# Shaping a nanobody against ribosomal protein bS16

The target is small ribosomal subunit protein bS16 from the Parcubacteria group: MLTIRLQRVGRANDPNFRVVVVESKRAPRSGSFIEVLGSYNPRGKRTIQLKENRIRHWISHGAQTSATVHNLLVDAKIIEGKKRPV

The starting nanobody, numbered sequentially rather than by an antibody scheme: QVQLVESGGGLAKPGGSLRLSCVATGTISMIIGMGWYRQAPGKDRELVAEIFLLGITNYADSVKGRFTISRDDAKNAVYLQMSDLKSEDTAVYYCNIVQLNRDGAELGIVDYWGQGTRVTVSS

Predicted starting complex, target first:
Amino acid sequence: MLTIRLQRVGRANDPNFRVVVVESKRAPRSGSFIEVLGSYNPRGKRTIQLKENRIRHWISHGAQTSATVHNLLVDAKIIEGKKRPV
Amino acid sequence: QVQLVESGGGLAKPGGSLRLSCVATGTISMIIGMGWYRQAPGKDRELVAEIFLLGITNYADSVKGRFTISRDDAKNAVYLQMSDLKSEDTAVYYCNIVQLNRDGAELGIVDYWGQGTRVTVSS
Repeated sequence: MLTIRLQRVGRANDPNFRVVVVESKRAPRSGSFIEVLGSYNPRGKRTIQLKENRIRHWISHGAQTSATVHNLLVDAKIIEGKKRPV
Repeated sequence: QVQLVESGGGLAKPGGSLRLSCVATGTISMIIGMGWYRQAPGKDRELVAEIFLLGITNYADSVKGRFTISRDDAKNAVYLQMSDLKSEDTAVYYCNIVQLNRDGAELGIVDYWGQGTRVTVSS
């Protein structure tokens, strides 16, 4: 089963985040992911990027989303739905 | 439109403690980051602490071990527990949130800032 979730990357004092699709029940730190679907850099340029068509592709093929990713995608207007408790 | 209301500032003695609170109201979207900045007279505004998704925190070196940031997503609130206060902590403290914003086809980030709460540390 495929899951879309956040992955924390970068140095301890310079955290960055990726949105990744992985085979389910793998730990995020395992480094085993299929594709990077987005990124968020809270420092430096303070940028967010989401690959909307790639995200929709994986969801249409049955990928599940973590609650945080689900809520992010709803607020980014990439998917519709009610927000989930985090 | 988002409004931020800070509270908890005031007068403290060296070694004392204060707890700052900030509550966001209005049209709230995904809050990807929340933080506290401060500005002493005649100086630039500087980062004090910030908290991101997944509970990841970042602190200025000058406050590490003394200040703790936390967030309450149910209340759209961010808190700064300040301990072991020093005179150099005297400043106006500003709450900041970073919110996801979509304007047509563009996905981006919008900052909102509070009006500030004064913290004074003196003997």

All structures and binding changes here are computed predictions, not laboratory observations.

## CDR1 and CDR3 along the target's helices and strands

Step 1. The binder's Ser29, in CDR1, only brushes target Asp75 and Lys83. Will S29G let the binder engage the target more strongly?

Result: No, about as strongly, the model predicts. Gly29 still grazes Asp75, suggesting that the serine adds little. The starting design remains the parent, the best design so far.

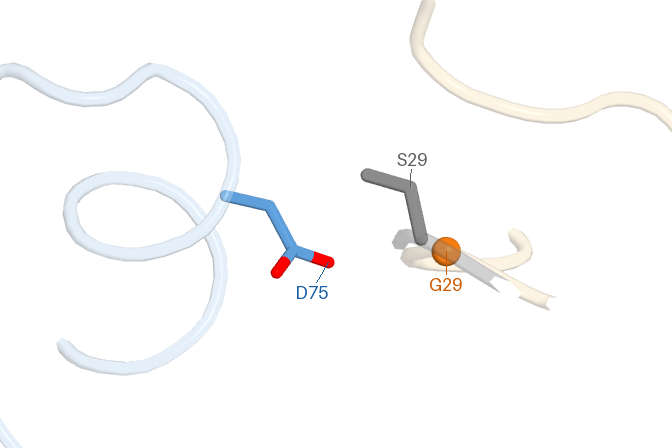
S29G beside target Asp75, with the old side chain gray, the new one orange and target residues blue. In every panel, a dashed line is a polar contact in that particular model; the description keeps to bonds found in a majority of the models.

Step 2. In CDR3, Ile109 rests against target Tyr40, Arg46, Thr47 and Ile48. Would I109V tighten or loosen the grip on the target?

Result: It is predicted to tighten it, and the variant becomes the parent. Val109 keeps the strand residues Tyr40 and Ile48. The shorter branch may fit more comfortably, though the contacts alone don't explain the gain.

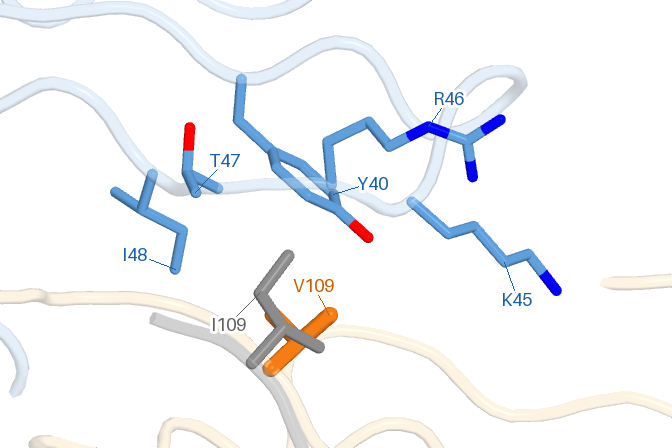
I109V with target Tyr40, Arg46, Thr47 and Ile48.

Step 3. The binder's Leu54 touches target Leu6, its Leu100 meets target Ile48, Leu72, Asp75 and Ala76, and its Asp111 has no steady partner. Does L54W/L100M/D111Y disrupt association with the target?

Result: Yes, predicted association is severely disrupted, so the parent stays. No reliable binding arrangement emerges. The added bulk may not fit, but no single substitution can be blamed.

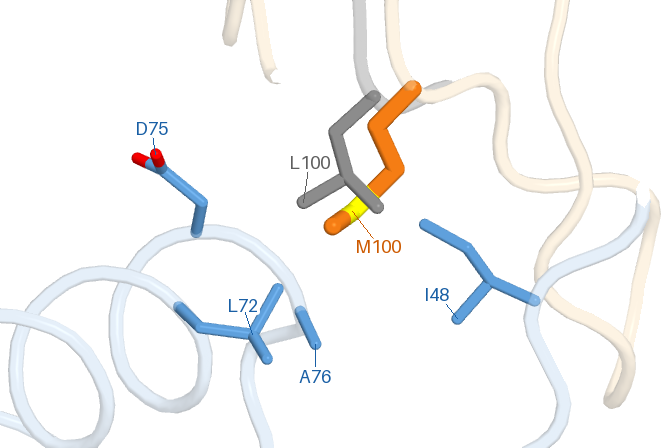
L100M among target Ile48, Leu72, Asp75 and Ala76.

Step 4. Ile32 in CDR1 leans on target Tyr40 and Ile48. What does I32F do to binding?

Result: It strengthens predicted binding and is kept. Phe32 holds both partners and reaches target Leu72, so its ring plausibly spans the hydrophobic surface between strands and helix.

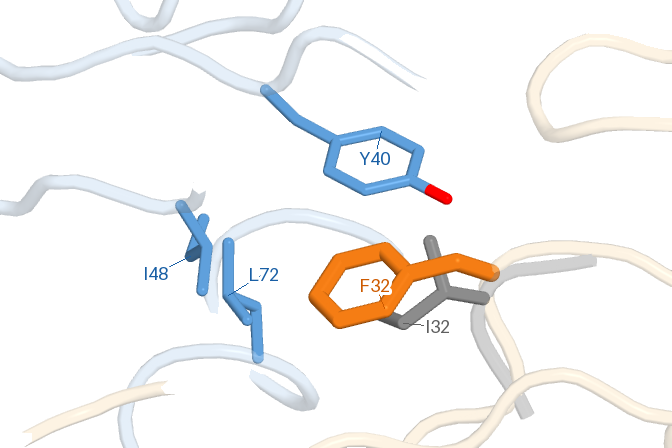
I32F with target Tyr40, Ile48 and Leu72.

## The Phe17 patch and the surrounding binder loops

Step 5. Ile56 in CDR2 lies against target Arg8, Pro15 and Phe17. Will I56R let the binder engage the target more strongly?

Result: No, far less strongly in the model, which cannot settle on a complex. The likely problem is a positive charge placed on a greasy patch beside Arg8. Ile56 stays.

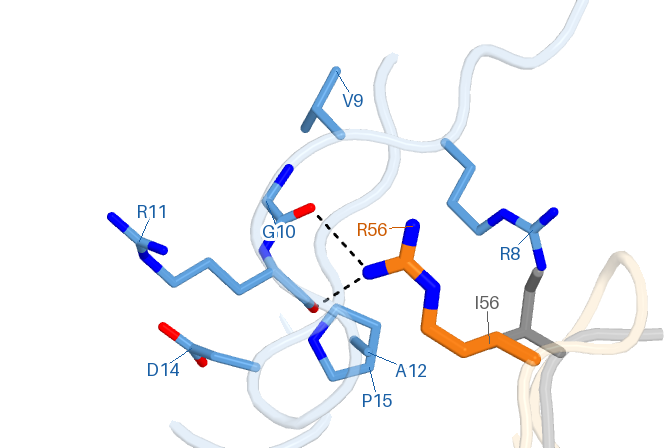
I56R near the target stretch from Arg8 to Pro15.

Step 6. The binder's Leu53 covers target Leu6 and Phe17, its Leu100 touches target Asp75 and Ala76, and its Gly108 skims target Ile48. Would L53A/L100I/G108D tighten or loosen the grip?

Result: It is expected to loosen it greatly, and the set is dropped. The binder's placement becomes uncertain. Lost hydrophobic bulk, altered branching or a charge near Ile48 could each contribute.

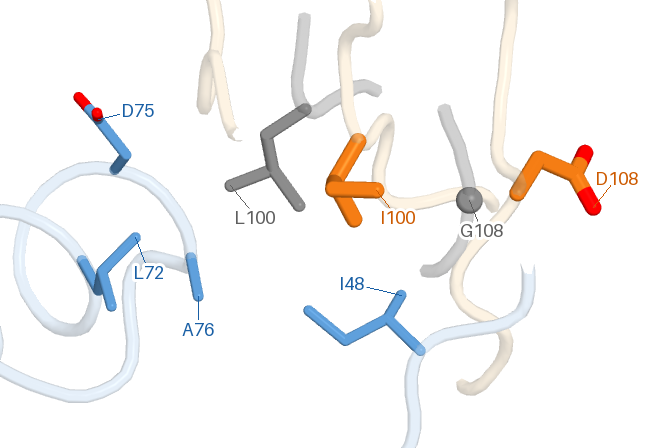
L100I and G108D with target Ile48, Leu72, Asp75 and Ala76.

Step 7. Leu54 in CDR2 now contacts target Leu6, Arg8 and Phe17, all on strands. Does L54I disrupt association?

Result: Yes, modelled association is badly disrupted, and Leu54 stays. Ile54 keeps Arg8 and Phe17 but loses Leu6. Isoleucine is just as large but branches closer to the backbone, so shape seems to matter here.

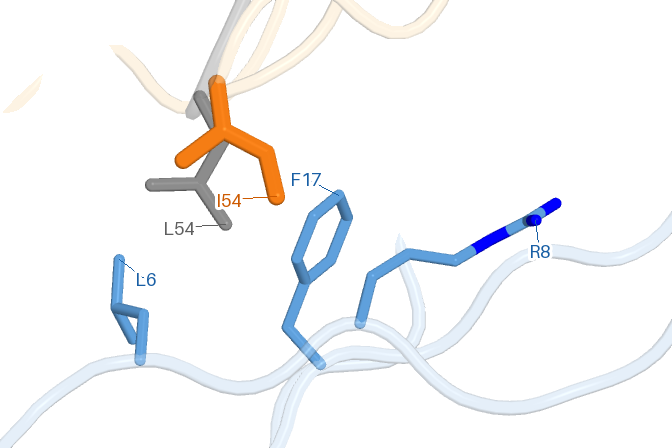
L54I against target Leu6, Arg8 and Phe17.

Step 8. Over in CDR1, Ile28 makes only glancing contact with target Lys83. What does I28V do to binding?

Result: Nothing notable; predicted binding holds steady, and the parent is unchanged. Val28 has no lasting target contact, consistent with a peripheral position.

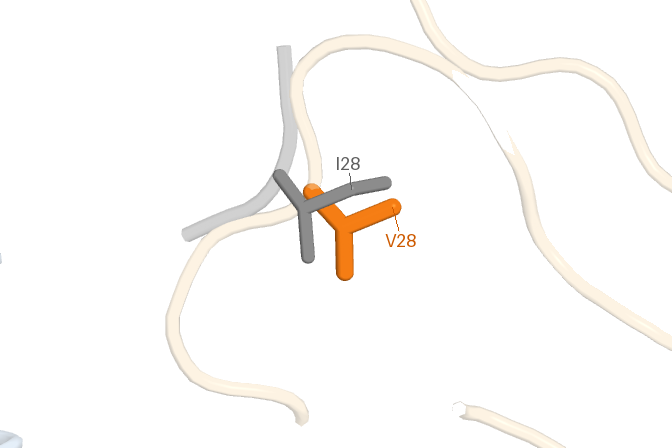
I28V, with no target residue near enough to draw.

Step 9. The binder's Phe52 sits on target Pro15, Phe17 and Pro42, its Leu53 on target Leu6 and Phe17, and its Leu107 on target Ile48, Leu50 and Ala76. Will F52L/L53M/L107Q let the binder engage more strongly?

Result: No, far less strongly by prediction, so none is kept. No dependable complex is found. Reshaping CDR2 while making a CDR3 contact polar may disturb two hydrophobic patches at once.

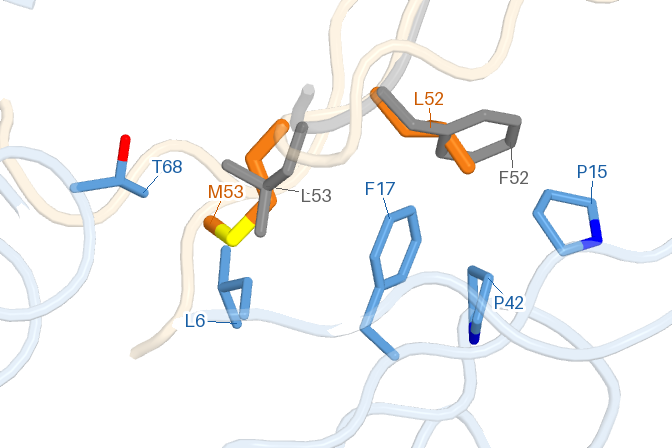
F52L and L53M laid onto the parent's pose, near target Leu6, Pro15, Phe17, Pro42 and Thr68.

## CDR3 and the target's strands

Step 10. Gln99 in CDR3 has no consistent contact with the target. Would Q99M tighten or loosen the grip?

Result: The computed grip tightens, and Met99 joins the parent. It has no steady contact either, but binder Leu107 gains a backbone hydrogen bond with target Ile48, while binder Arg102 loses its salt bridge to target Glu52. The benefit may come indirectly, through the loop's shape.

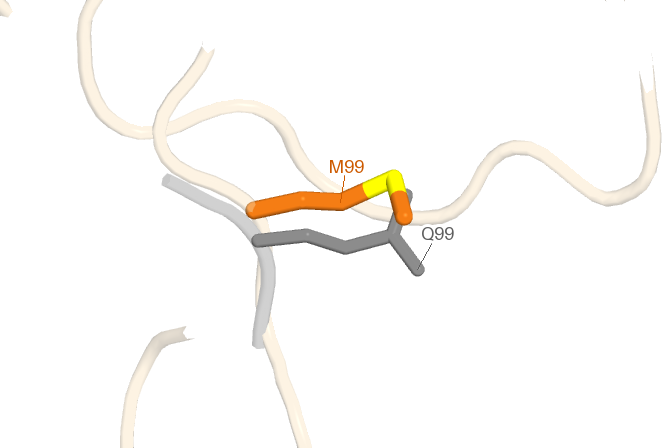
Q99M, with no target residue within drawing range.

Step 11. The binder's Phe32 spans target Tyr40, Ile48 and Leu72. Does F32L disrupt association?

Result: No, predicted association is essentially unaffected, and Phe32 stays. Leu32 retains only Tyr40. New contacts elsewhere, including binder Leu100 on target Ile48, may compensate.

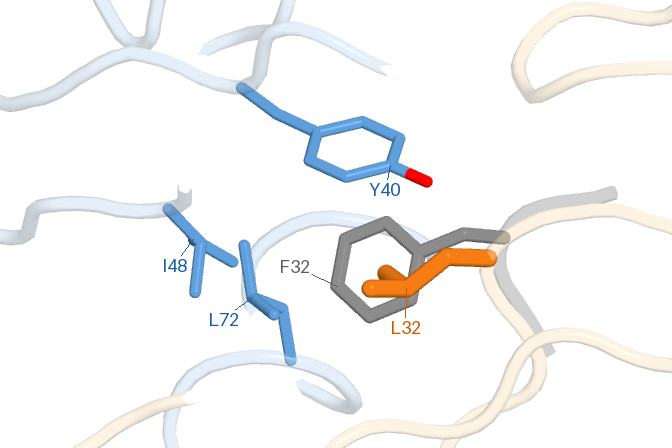
F32L beside target Tyr40, Ile48 and Leu72.

Step 12. Leu53 in CDR2 nestles against the target's strand residues Leu6 and Phe17. What does L53Y do to binding?

Result: It sharply weakens predicted binding and is discarded. The model cannot place the binder with confidence. A large ring with a polar tip may not fit this nonpolar spot.

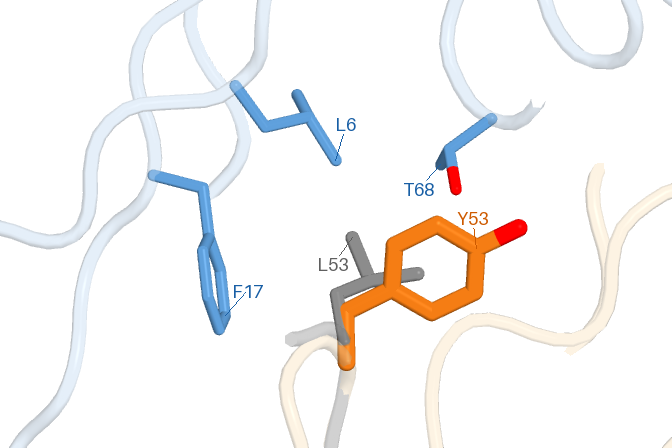
L53Y near target Leu6, Phe17 and Thr68.

Step 13. In the current parent, Leu100 of CDR3 rests on target Asp75. Will L100I alone let the binder engage more strongly?

Result: No, much less strongly in the model, so Leu100 stays. Ile100 adds target Ile48 and Ala76, yet binder Leu107 loses its backbone hydrogen bond to Ile48. Branching near the backbone may strain the loop, though the contacts don't account for so large a loss.

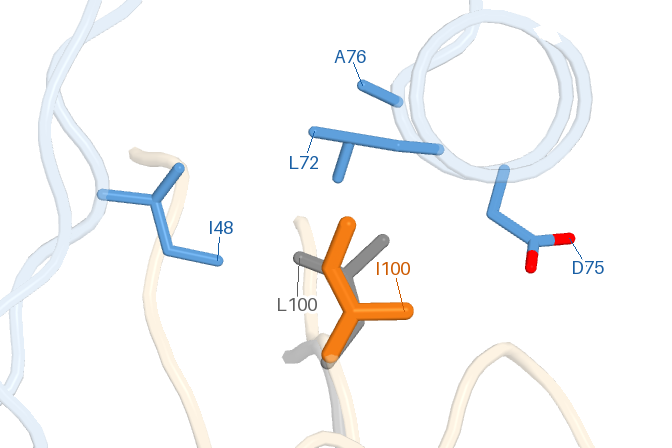
L100I among target Ile48, Leu72, Asp75 and Ala76.

## CDR1 and the helix around Leu72

Step 14. The binder's Met30 touches target Leu72 and hydrogen-bonds through its backbone to target Asp75. Would M30F tighten or loosen the grip?

Result: It is predicted to tighten it, and Phe30 is carried forward. The hydrogen bond survives, and the residue now lies across target Thr68, Asn71, Leu72 and Asp75. A broad, rigid ring probably covers this helix better than a flexible chain. Binder Arg102 also regains target Glu52, while the backbone bond from binder Leu107 disappears.

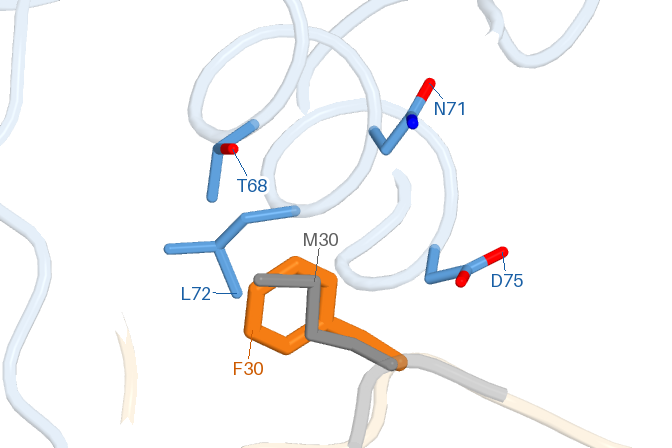
M30F against target Thr68, Asn71, Leu72 and Asp75.

Step 15. With the binder's Phe30 covering that helix face, does F30G disrupt association?

Result: Yes, computed association is heavily disrupted, and Phe30 stays. Gly30 scarcely reaches target Asp75, and binder Phe52 loses target Pro15 and Phe17. The ring may therefore help position the whole nanobody.

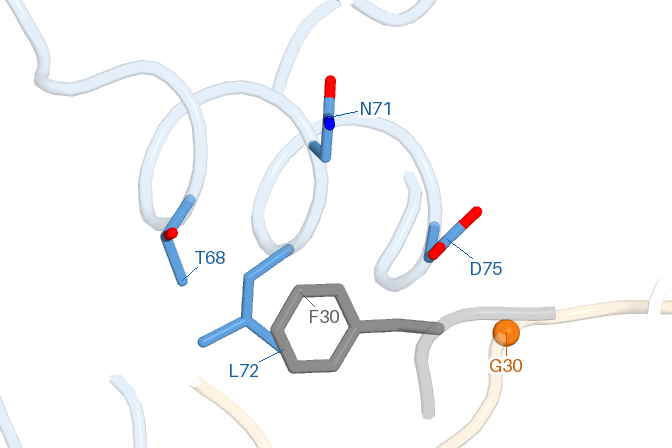
F30G with target Thr68, Asn71, Leu72 and Asp75.

## From the target's Asn13 loop across to Tyr40

Step 16. The binder's Ile56 contacts target Arg8, Pro15 and Phe17, its Asn58 grazes target Arg43, and its Val98 meets target Arg46. What does I56V/N58L/V98A do to binding?

Result: It strengthens predicted binding, and all three enter the parent. Val56 keeps Pro15 and Phe17, while Leu58 settles on target Asn13 and Pro15. Ala98 still touches Arg46, which gains a hydrogen bond from binder Asn96 and a salt bridge from binder Glu50, previously paired with Arg43. Better loop coverage and more room for Arg46 may both help, but their effects cannot be separated.

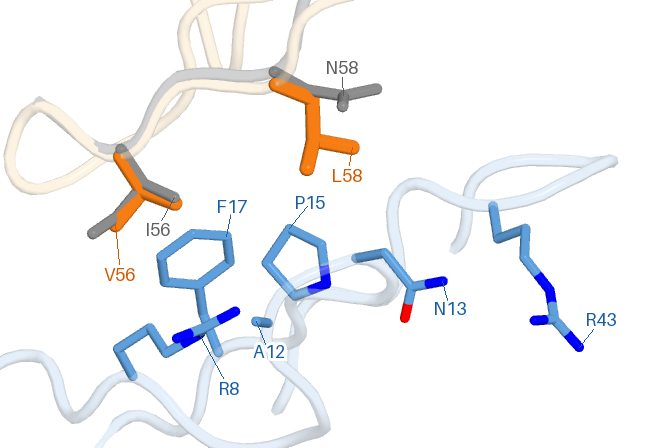
I56V and N58L near target Arg8, Asn13, Pro15, Phe17 and Arg43.

Step 17. The binder's Phe30 covers the target helix, its Val56 touches target Pro15 and Phe17, and its Leu58 touches target Asn13 and Pro15. Will F30L/V56G/L58N let the binder engage more strongly?

Result: No, far less strongly by prediction, and the parent stands. Leu30 keeps only target Leu72 and the backbone bond to Asp75, Gly56 merely brushes target Ala12, and Asn58 retains just Asn13. Thinner nonpolar coverage at both patches is the likely cause.

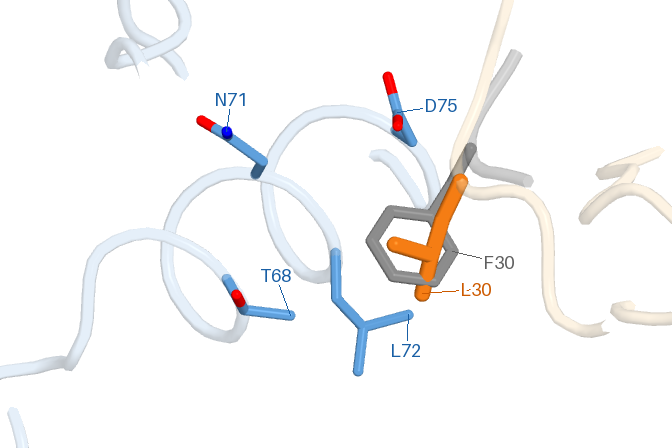
F30L beside target Thr68, Asn71, Leu72 and Asp75.

Step 18. The binder's Phe32 still meets target Tyr40, Ile48 and Leu72, now with Phe30 nearby in CDR1. Would F32L tighten or loosen the grip in this setting?

Result: Likely neither, according to the model, so Phe32 remains. Leu32 keeps Tyr40 and Ile48, and binder Leu100 picks up Ile48 and Leu72, perhaps filling in for the ring.

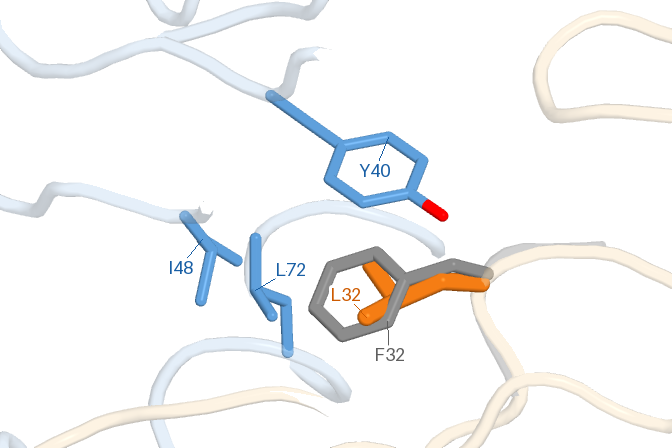
F32L with target Tyr40, Ile48 and Leu72.

## The whole interface

The best design carries M30F/I32F/I56V/N58L/V98A/Q99M/I109V and is predicted to bind far better than the start, with a confidently modelled interface: QVQLVESGGGLAKPGGSLRLSCVATGTISFIFGMGWYRQAPGKDRELVAEIFLLGVTLYADSVKGRFTISRDDAKNAVYLQMSDLKSEDTAVYYCNIAMLNRDGAELGVVDYWGQGTRVTVSS

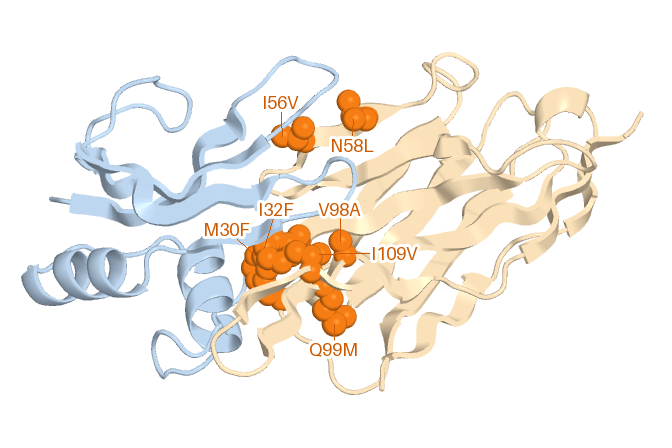
The final complex, with the target pale blue, the binder pale orange and side chains that differ from the start as orange spheres.

The predictions favor a binder that covers this target with closely fitted hydrophobic side chains. In CDR1, that means an aromatic ring at position 30 on the target helix, with its backbone bonded to Asp75, and phenylalanine or leucine at 32 against target Tyr40.

In CDR2, they favor Phe52, Leu53 and Leu54 around target Phe17, with a compact nonpolar residue at 56 and leucine at 58 by target Pro15. In CDR3, the favored design sets Leu100 and Leu107 around target Ala76 and a small valine at 109 against the strands, with Met99 apparently helping indirectly. Polar contacts complete the modelled interface: binder Glu50, Asn96 and Asp111 surround target Arg46, and binder Arg102 pairs with target Glu52.

The predictions argue against removing the binder's side chain at 30, placing arginine at 56 or putting tyrosine at 53. They also disfavor isoleucine in place of leucine at 54 and 100, where matching size and greasiness is apparently not enough without the matching shape.